# Fitting an antibody to a methionine-rich surface

How does an antibody grip a surface made largely of flexible, greasy side chains? That was the problem posed by our target, a polyhydroxyalkanoic acid system protein from Pseudomonadota, where a methionine-rich loop led into a helix bearing both hydrophobic and charged residues.

Here is the target: MATIPFDVPHSLGRDEARARIQAGLPKLAEHIPGGGTVSDHWTGTDALTLTIIAMGQSVEAKMDIEDTRIAGTVKVPMMLSMMSGPIADFVKTSAEKMLAKPAA

And here is the starting antibody Fv: VH: EVQLVESGGGLVQPGGSLRLSCAASGFTFSDYNMNWVRQAPGKGLEWVSYIFLDGSDIYYADSVKGRFTISRDNAKNSLYLQMNSLRAEDTAVYYCARFRLTIDDDFEFVKDAYWGQGTLVTVSS VL: DIVMTQSPLSLPVTPGEPASISCRSSQSLVYLFGLTYLDWYLQKPGQSPQLLIYLVSNRASGVPDRFSGSGSGTDFTLKISRVEAEDVGVYYCMQLVTLPTFGQGTRLEIK

Here is the predicted structure of the unmutated complex.
Amino acid sequence: MATIPFDVPHSLGRDEARARIQAGLPKLAEHIPGGGTVSDHWTGTDALTLTIIAMGQSVEAKMDIEDTRIAGTVKVPMMLSMMSGPIADFVKTSAEKMLAKPAA
Amino acid sequence: EVQLVESGGGLVQPGGSLRLSCAASGFTFSDYNMNWVRQAPGKGLEWVSYIFLDGSDIYYADSVKGRFTISRDNAKNSLYLQMNSLRAEDTAVYYCARFRLTIDDDFEFVKDAYWGQGTLVTVSS
Amino acid sequence: DIVMTQSPLSLPVTPGEPASISCRSSQSLVYLFGLTYLDWYLQKPGQSPQLLIYLVSNRASGVPDRFSGSGSGTDFTLKISRVEAEDVGVYYCMQLVTLPTFGQGTRLEIK
């Protein structure tokens, strides 16, 4: 697995950041270029794992929600290492957009 | 301001060795996958080798497997190609190249590519 | 290995005329995200290659709109609506579904 770290800074505090991420998850699959599915699994209060399936390929994103940032990694099959950039960018940009929008 | 500068080319006898270097500047080198591409005189482009941003994933063209070794030193912003058991058909200009596909804030795909000016390797008796 | 085949290999053209270059792949270039991973590069005389078109039809930064790309699956075309003297060089298609491979090149020349 090729692993790409990413970091999304914020000033919301952990609880607000978590609430915004949780509110944004239902819409995440709508933004997958070319279509796909997303399943989410909270592995801890502030730890989230996303499984993204597109074109028969499975990508895993892990996020730790901290008081001043979301720290995360994206894991892709080694044959997709040349494509790891767009995959990591999708996860990072999605998190940024979720954090920018107040929870409902 | 992205710059890639190759060096280390020259004249070498068949069976000899050379080490090519590519000095990178104007970007965070450790965030990028890197490639070597070569072009024999009067011929087309041929991809040679690829290395992942942390060095953990490496591929070679069949024509160079077992003879060439790609490596990188992220602390020195440098890419290398160790070429052993050189043959006349390895004569080429060797380019280091940075290919990058990204997604912008609107989920639109954007690509750039940067190539150095190349360094000539001549393998001749 | 995906083989990329260009035609023509030599393309003499009068300035102001349109030009068209064909590229065919030995297998589909549709891959991750439902995208088609076909790029075009231009190598002007004495220069390094430069990215011209990516993902079939997107112009790279600074590329004039007289360049356009089209195609799907295995058949692709680069078009220049009105050739200018600065367009002289060798045009390569490249795939990035597997390890990169290039077409043989199409040399565009004036007359």
């Amino acid at each position: 697995m090729a692993t790409i770290p990413f970091d999304v800074p914020h000033s919301l505090g952990r609880d607000e950041a978590r609430a915004r991420i949780q509110a944004g998850l239902p819409k995440l699959a709508e933004h997958i270029p070319g279509g796909g599915t997303v399943s989410d699994h909270w592995t801890g209060t502030d730890a989230l794992t996303l499984t993204i399936i597109a074109m028969g390929q499975s990508v895993e994103a892990k996020m730790d929600i901290e008081d001043t940032r979301i720290a995360g990694t994206v894991k892709v099959p080694m044959m997709l290492s040349m494509m790891s950039g767009p995959i990591a960018d999708f996860v990072k940009t999605s998190a940024e957009k979720m954090l920018a929008k107040p929870a409902a | 301001e992205v710059q890639l500068v190759e060096s280390g080319g020259g004249l070498v006898q068949p069976g000899g060795s050379l080490r090519l270097s590519c000095a990178a500047s104007g970007f965070t080198f450790s965030d990028y996958n890197m490639n070597w591409v070569r072009q024999a005189p009067g011929k087309g482009l041929e991809w040679v080798s690829y290395i992942f941003l942390d060095g953990s994933d490496i591929y070679y063209a069949d024509s160079v497997k077992g003879r060439f070794t790609i490596s990188r030193d992220n602390a020195k912003n440098s890419l290398y190609l160790q070429m052993n058991s050189l043959r006349a058909e390895d004569t080429a200009v060797y380019y280091c190249a940075r290919f990058r596909l990204t997604i912008d804030d609107d989920f639109e795909f954007v690509k750039d590519a940067y190539w150095g000016q190349g360094t000539l390797v001549t393998v001749s008796s | 290995d995906i083989v990329m085949t260009q035609s023509p290999l030599s393309l003499p053209v009068t300035p102001g005329e349109p030009a068209s270059i064909s590229c065919r792949s030995s297998q589909s270039l549709v891959y991750l995200f439902g995208l088609t991973y076909l790029d075009w590069y231009l190598q002007k005389p004495g220069q390094s290659p430069q990215l011209l078109i990516y993902l079939v039809s997107n112009r790279a930064s600074g590329v004039p709109d007289r360049f356009s790309g089209s195609g799907s699956g295995t058949d692709f075309t680069l078009k220049i609506s009105r050739v200018e003297a600065e367009d002289v060089g060798v045009y390569y298609c490249m795939q990035l579904v597997t390890l990169p491979t290039f077409g043989q090149g199409t040399r565009l020349e004036i007359k």

Every structure and binding change you will meet was computed by a model, not measured. Binder residues carry HC or LC, for heavy or light chain, and are numbered sequentially along each; unlabelled residues are the target's. Each variant was compared with the parent sequence, the best design up to that point.

## HC Asp105→Lys

HC Asp105, in CDR-H3, sat near the like-charged Glu96, its backbone hydrogen-bonded to Lys97. As for the consequences of reversing its charge, predicted binding held, and the edit was not kept. Lysine removed the apparent repulsion and preserved the backbone bond, so charge here probably mattered little.

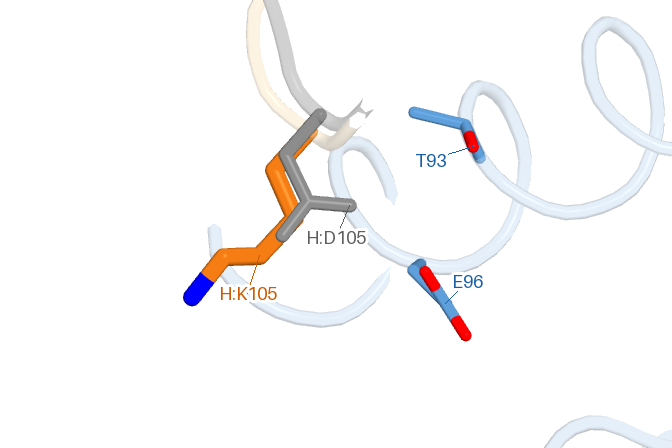
HC Asp105→Lys near Thr93 and Glu96, with the old side chain gray, the new one orange and target residues blue. The close-ups each come from a single predicted structure, whose polar contacts are dashed; the text follows the consensus of the predictions, so the two can differ.

## LC Pro100→Ser

LC Pro100, in CDR-L3, rested against Met82. The thing to know about serine here is that it left the modelled interaction about the same. It made no lasting contact, suggesting that the proline's was dispensable. The parent sequence stood.

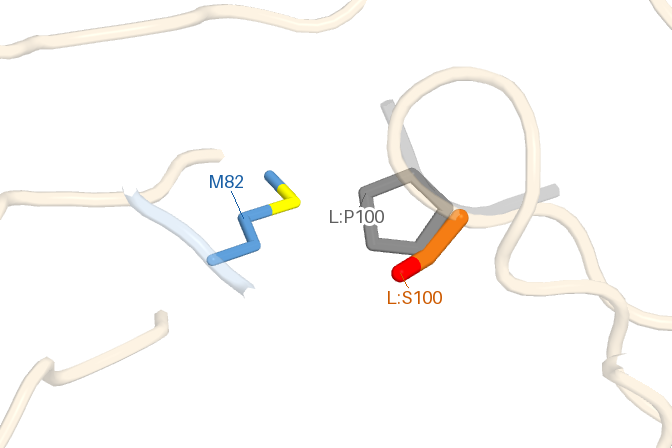
LC Pro100→Ser beside Met82.

## HC Asp57→Arg

In CDR-H2, HC Asp57 lay against Met78 and Ser81, hydrogen-bonding to the latter. Per the model, arginine probably lowered affinity sharply, and it was dropped. No reliable binding arrangement emerged, so we can only suspect its length or positive charge.

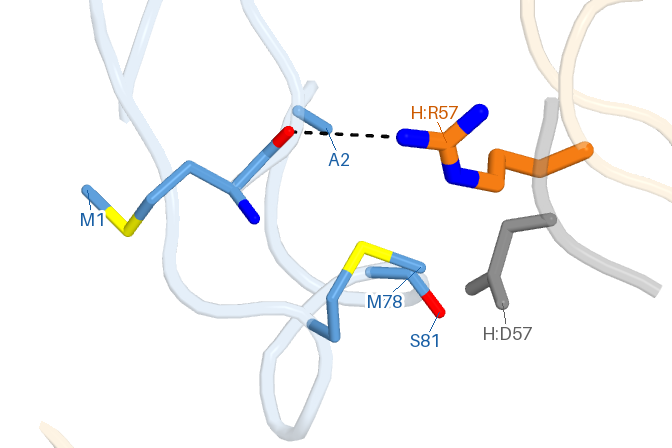
HC Asp57→Arg with Met1, Ala2, Met78 and Ser81.

## HC Ile103→Met + LC Leu96→Ser

HC Ile103, in CDR-H3, touched Pro86 and Phe90, its backbone bonded to Asp89; LC Leu96, in CDR-L3, grazed Met82 and Met83. When assessed, the variant was predicted to outperform the parent sequence, and both edits were carried forward.

The methionine kept the isoleucine's contacts and added packing against Asp89, while the serine had no steady partner. A flexible hydrophobic chain may have followed the helix better, though neither edit was tested alone.

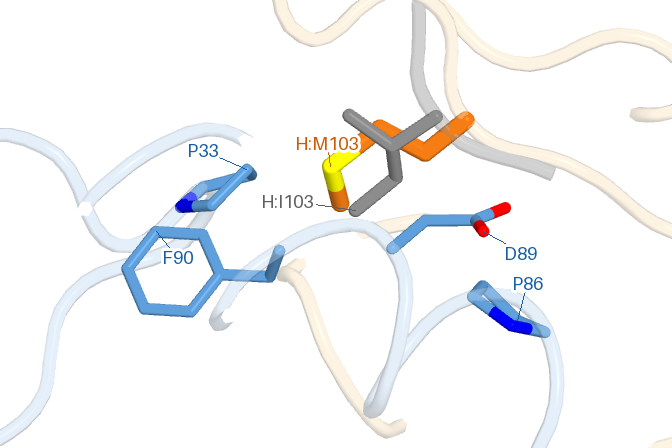
HC Ile103→Met with Pro33, Pro86, Asp89 and Phe90.

## LC Pro100→Val

Back at LC Pro100, valine replaced the ring that touched Met82. The computed consequence was little change in binding, and proline stayed. Valine made no persistent contact, and HC Met103 lost its packing against Asp89. Like serine, it suggested a tolerant position.

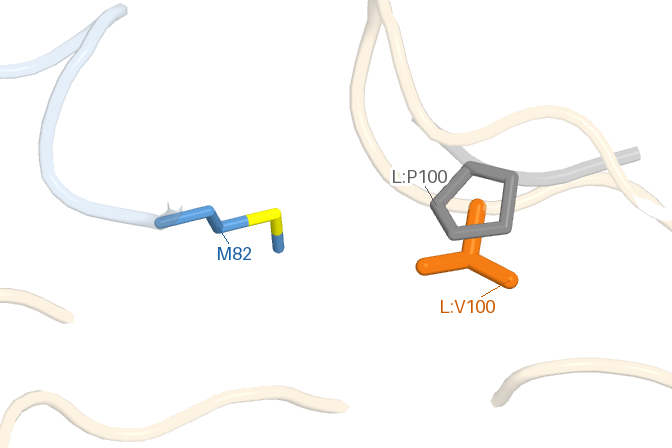
LC Pro100→Val beside Met82.

## LC Leu32→Asn

LC Leu32, in CDR-L1, nestled against Ala54, Met83 and Ile87. What you should know about asparagine is that it greatly weakened the predicted interaction and was discarded.

It touched Gln57 instead, while HC Tyr59 lost its hydrogen bond to Met78 and HC Met103 its packing against Asp89. Leucine and asparagine are similar in size, so the likely trouble was a polar amide facing a greasy patch.

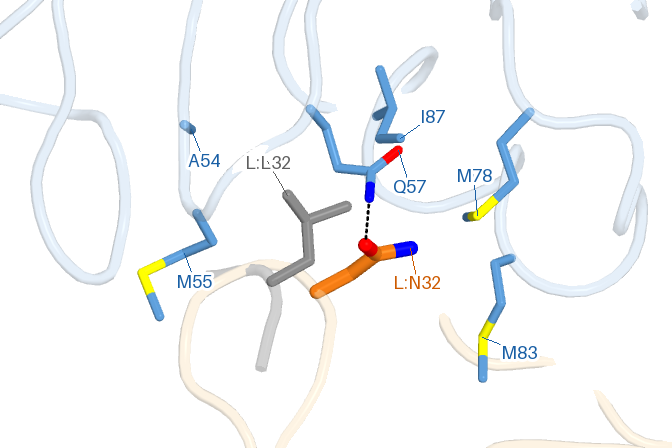
LC Leu32→Asn among Ala54, Gln57, Met83 and Ile87.

## HC Tyr59→Ile + HC Met103→His

HC Tyr59, in CDR-H2, hydrogen-bonded to the backbone of Met78, and HC Met103 lay along Pro86, Asp89 and Phe90. According to the model, this pair probably cut affinity severely, and neither edit was kept. Without a trustworthy structure, contacts could not tell us which was responsible.

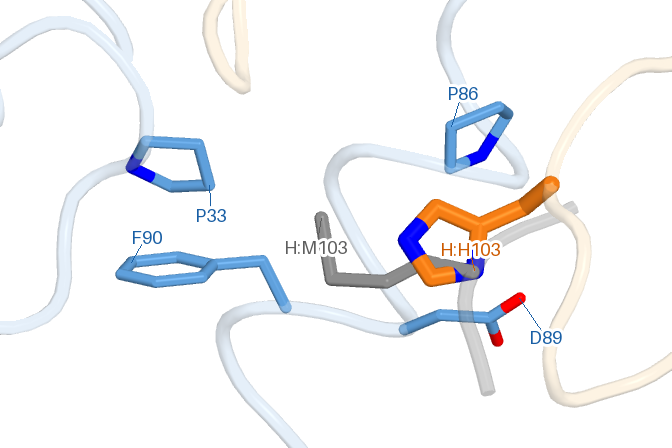
HC Met103→His with Pro86, Asp89 and Phe90.

## HC Tyr59→Val

Next, HC Tyr59 changed alone, giving up the side chain that bonded to Met78. On assessment, the modelled binder performed like the parent sequence, which was retained. Valine found no stable contact, so the bond seemed optional. Since valine resembles isoleucine, suspicion in the previous variant shifted toward the histidine, without proof.

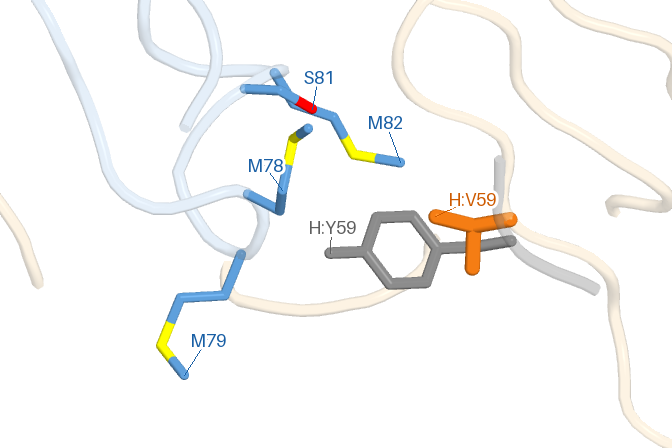
HC Tyr59→Val near Met78, Met79, Ser81 and Met82.

## LC Phe33→Trp

LC Phe33, in CDR-L1, contacted Pro33, Pro86 and Ile87 and shared a backbone hydrogen bond with Gly34. As for enlarging this ring, predicted binding worsened, and phenylalanine stayed. Tryptophan reached Ile32 and Phe90 on the target but lost Pro86 and the Gly34 bond. Its bulk may have shifted the loop.

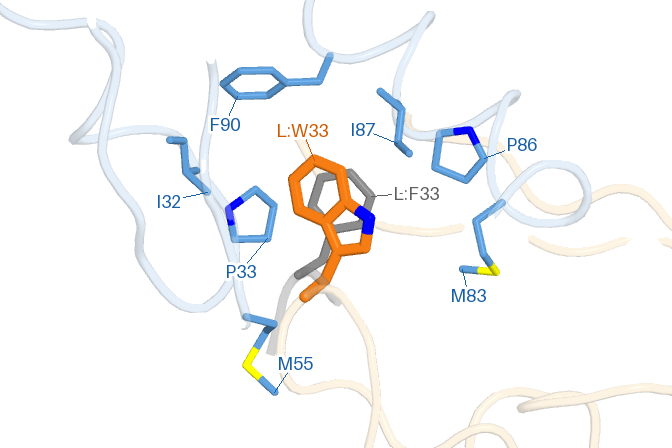
LC Phe33→Trp among the target's Ile32, Pro33, Pro86, Ile87 and Phe90.

## LC Leu32→Ile + LC Leu99→Phe

LC Leu32 covered Ala54, Met83 and Ile87, while LC Leu99, in CDR-L3, only brushed Met82. The point about this pair is that it strengthened the computed interaction, giving a new parent sequence.

Isoleucine added Leu80 to the existing contacts, and phenylalanine settled against Met82. Elsewhere, LC Phe33 gained Phe90, and HC Asp57 lost its hydrogen bond to Ser81. Fuller hydrophobic packing plausibly helped, but we cannot divide the credit.

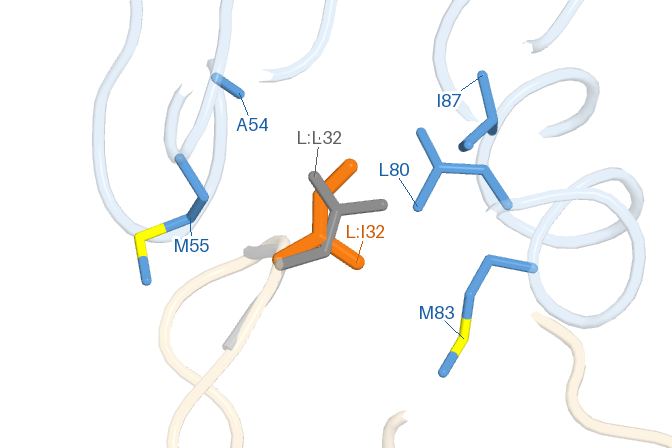
LC Leu32→Ile with Ala54, Leu80, Met83 and Ile87.

## HC Asp105→Lys + LC Tyr31→Asn

HC Asp105 still sat near Glu96 and bonded to Lys97; LC Tyr31, in CDR-L1, leaned on Leu80. By the model's account, editing both probably lowered affinity a great deal, so the variant was dropped.

Lysine kept the backbone bond, but asparagine merely skimmed Met83. LC Ile32 traded Met83 for Gln57, and HC Tyr50 lost its bond to the Ser81 backbone. Because lysine alone had been neutral in an earlier parent sequence, losing the aromatic ring was the likelier cause.

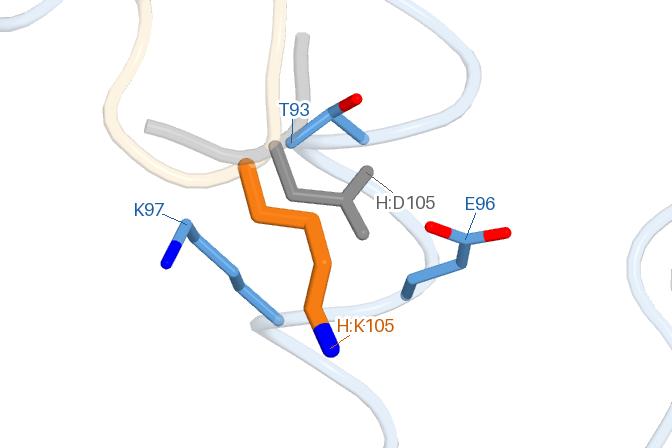
HC Asp105→Lys near Thr93, Glu96 and Lys97.

## HC Met103→Gln + LC Tyr31→Thr

HC Met103 was then touching Asp89 and Phe90, and LC Tyr31 was touching Leu80. Once assessed, this binder fell far below the parent sequence in predicted binding and was set aside. The model could not place it with confidence. Both edits reduced nonpolar surface, and either might have done the damage.

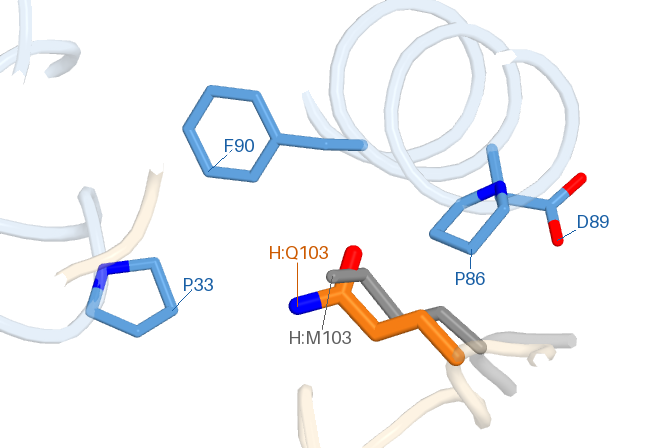
HC Met103→Gln with Pro86, Asp89 and Phe90.

## HC Asp104→His + LC Phe33→Met

HC Asp104, in CDR-H3, scarcely reached Thr93, whereas LC Phe33 met Pro33, Pro86, Ile87 and Phe90. The consequence of these edits was poorer predicted binding, and neither survived.

Histidine held no steady contact, methionine missed Pro33, and HC Asp105 lost its bond to Lys97. A phenyl ring may have fitted this patch better than methionine or tryptophan, although a disturbed CDR-H3 could also have contributed.

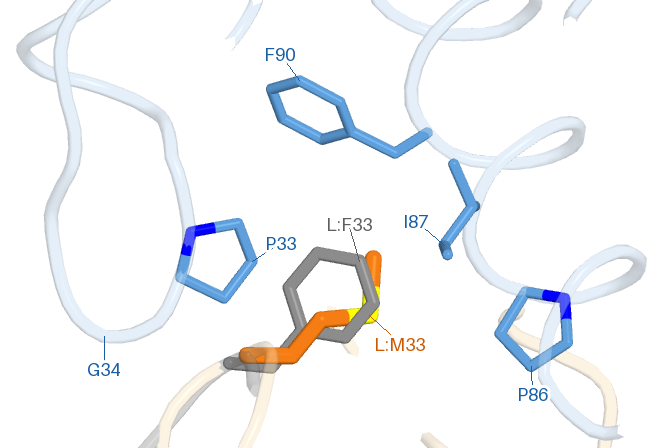
LC Phe33→Met among Pro33, Gly34, Pro86, Ile87 and Phe90.

## HC Asp57→Glu

By now, HC Asp57 simply rested on Met78 and Ser81. The thing to know about lengthening it is that the modelled interaction was essentially unchanged, so aspartate remained.

Glutamate bonded to the Met1 backbone and touched Ala2 and Met78, while LC Ile32 lost Leu80. Set beside arginine, this suggested room for a slightly longer acid, but not a large cation.

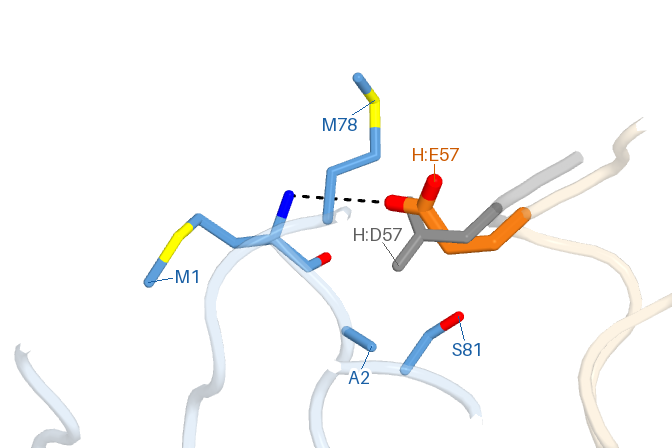
HC Asp57→Glu with Met1, Ala2, Met78 and Ser81.

## HC Leu101→Arg + LC Val97→Glu

HC Leu101, in CDR-H3, pressed on Pro86, and LC Val97, in CDR-L3, lightly touched Met83. Per the model, these edits probably reduced affinity steeply, and both were rejected. No dependable complex was predicted. Burying charges against nonpolar residues means stripping away their water, a cost either edit might have incurred.

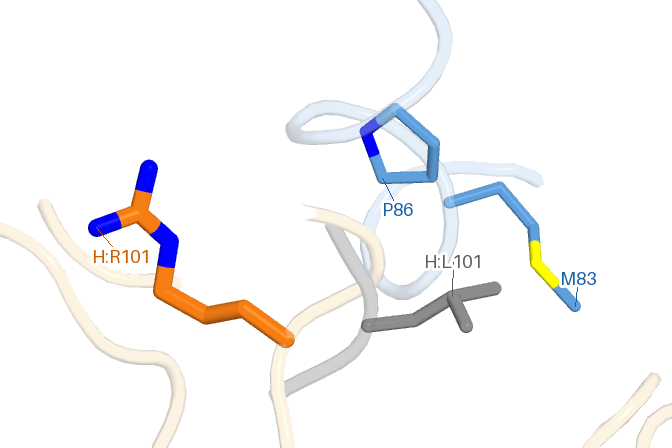
HC Leu101→Arg, laid onto the earlier design's pose, near Met83 and Pro86.

## HC Leu101→Phe

Here the same leucine against Pro86 gave way to an aromatic ring. On assessment, the binder was expected to outperform the parent sequence, and the edit was kept.

Phenylalanine spanned Met83 and Pro86, while LC Tyr31 gained contact with Met83 and a hydrogen bond to Gln57. This time a single edit earned the credit, probably because its broad nonpolar face bridged the target's loop and helix.

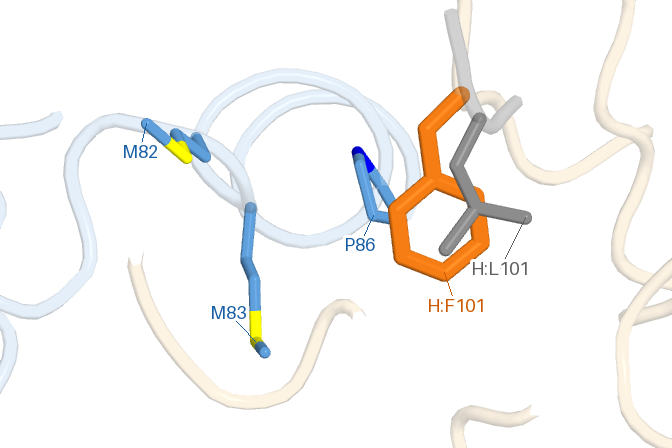
HC Leu101→Phe with Met82, Met83 and Pro86.

## HC Leu101→Phe + HC Ile103→Met + LC Leu32→Ile + LC Leu96→Ser + LC Leu99→Phe

Together, these edits gave the best design overall, with a confidently modelled interface and far better predicted binding than the start.

Here is its sequence: VH: EVQLVESGGGLVQPGGSLRLSCAASGFTFSDYNMNWVRQAPGKGLEWVSYIFLDGSDIYYADSVKGRFTISRDNAKNSLYLQMNSLRAEDTAVYYCARFRFTMDDDFEFVKDAYWGQGTLVTVSS VL: DIVMTQSPLSLPVTPGEPASISCRSSQSLVYIFGLTYLDWYLQKPGQSPQLLIYLVSNRASGVPDRFSGSGSGTDFTLKISRVEAEDVGVYYCMQSVTFPTFGQGTRLEIK

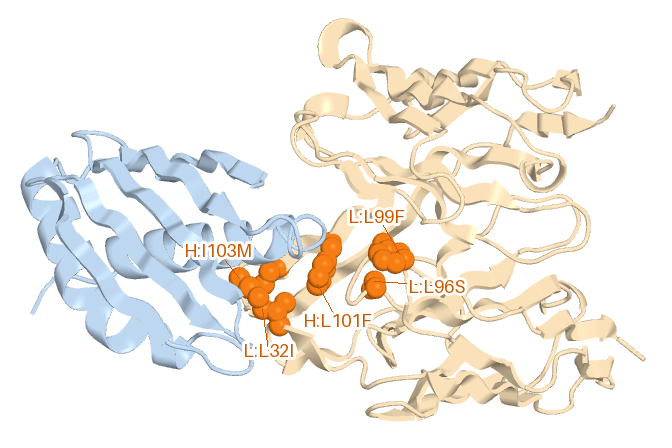
The whole final complex, with the target pale blue, the binder pale orange and side chains that differ from the start as orange spheres.

So what did this target want? The predictions favored well-fitted hydrophobic side chains over Leu80, Met83, Pro86, Ile87 and Phe90. In CDR-L1, that meant aromatic LC Tyr31, aliphatic LC Ile32 and the phenyl ring of LC Phe33. In CDR-H3, it meant HC Phe101 and, less certainly, HC Met103. LC Ser96 and LC Phe99 arrived with other edits, and neither was a main contact in the final model. HC Tyr50, HC Phe52, HC Phe107, HC Phe109 and LC Tyr37 supplied further aromatic contacts but were never varied.

The predictions tolerated the single edits tried at HC Tyr59, HC Asp105 and LC Pro100, and either acid at HC position 57. They disfavored arginine there, asparagine at LC position 32 and tryptophan at LC position 33. On the weaker evidence of paired edits, they also argued against trading the other central hydrophobic residues for polar or charged ones.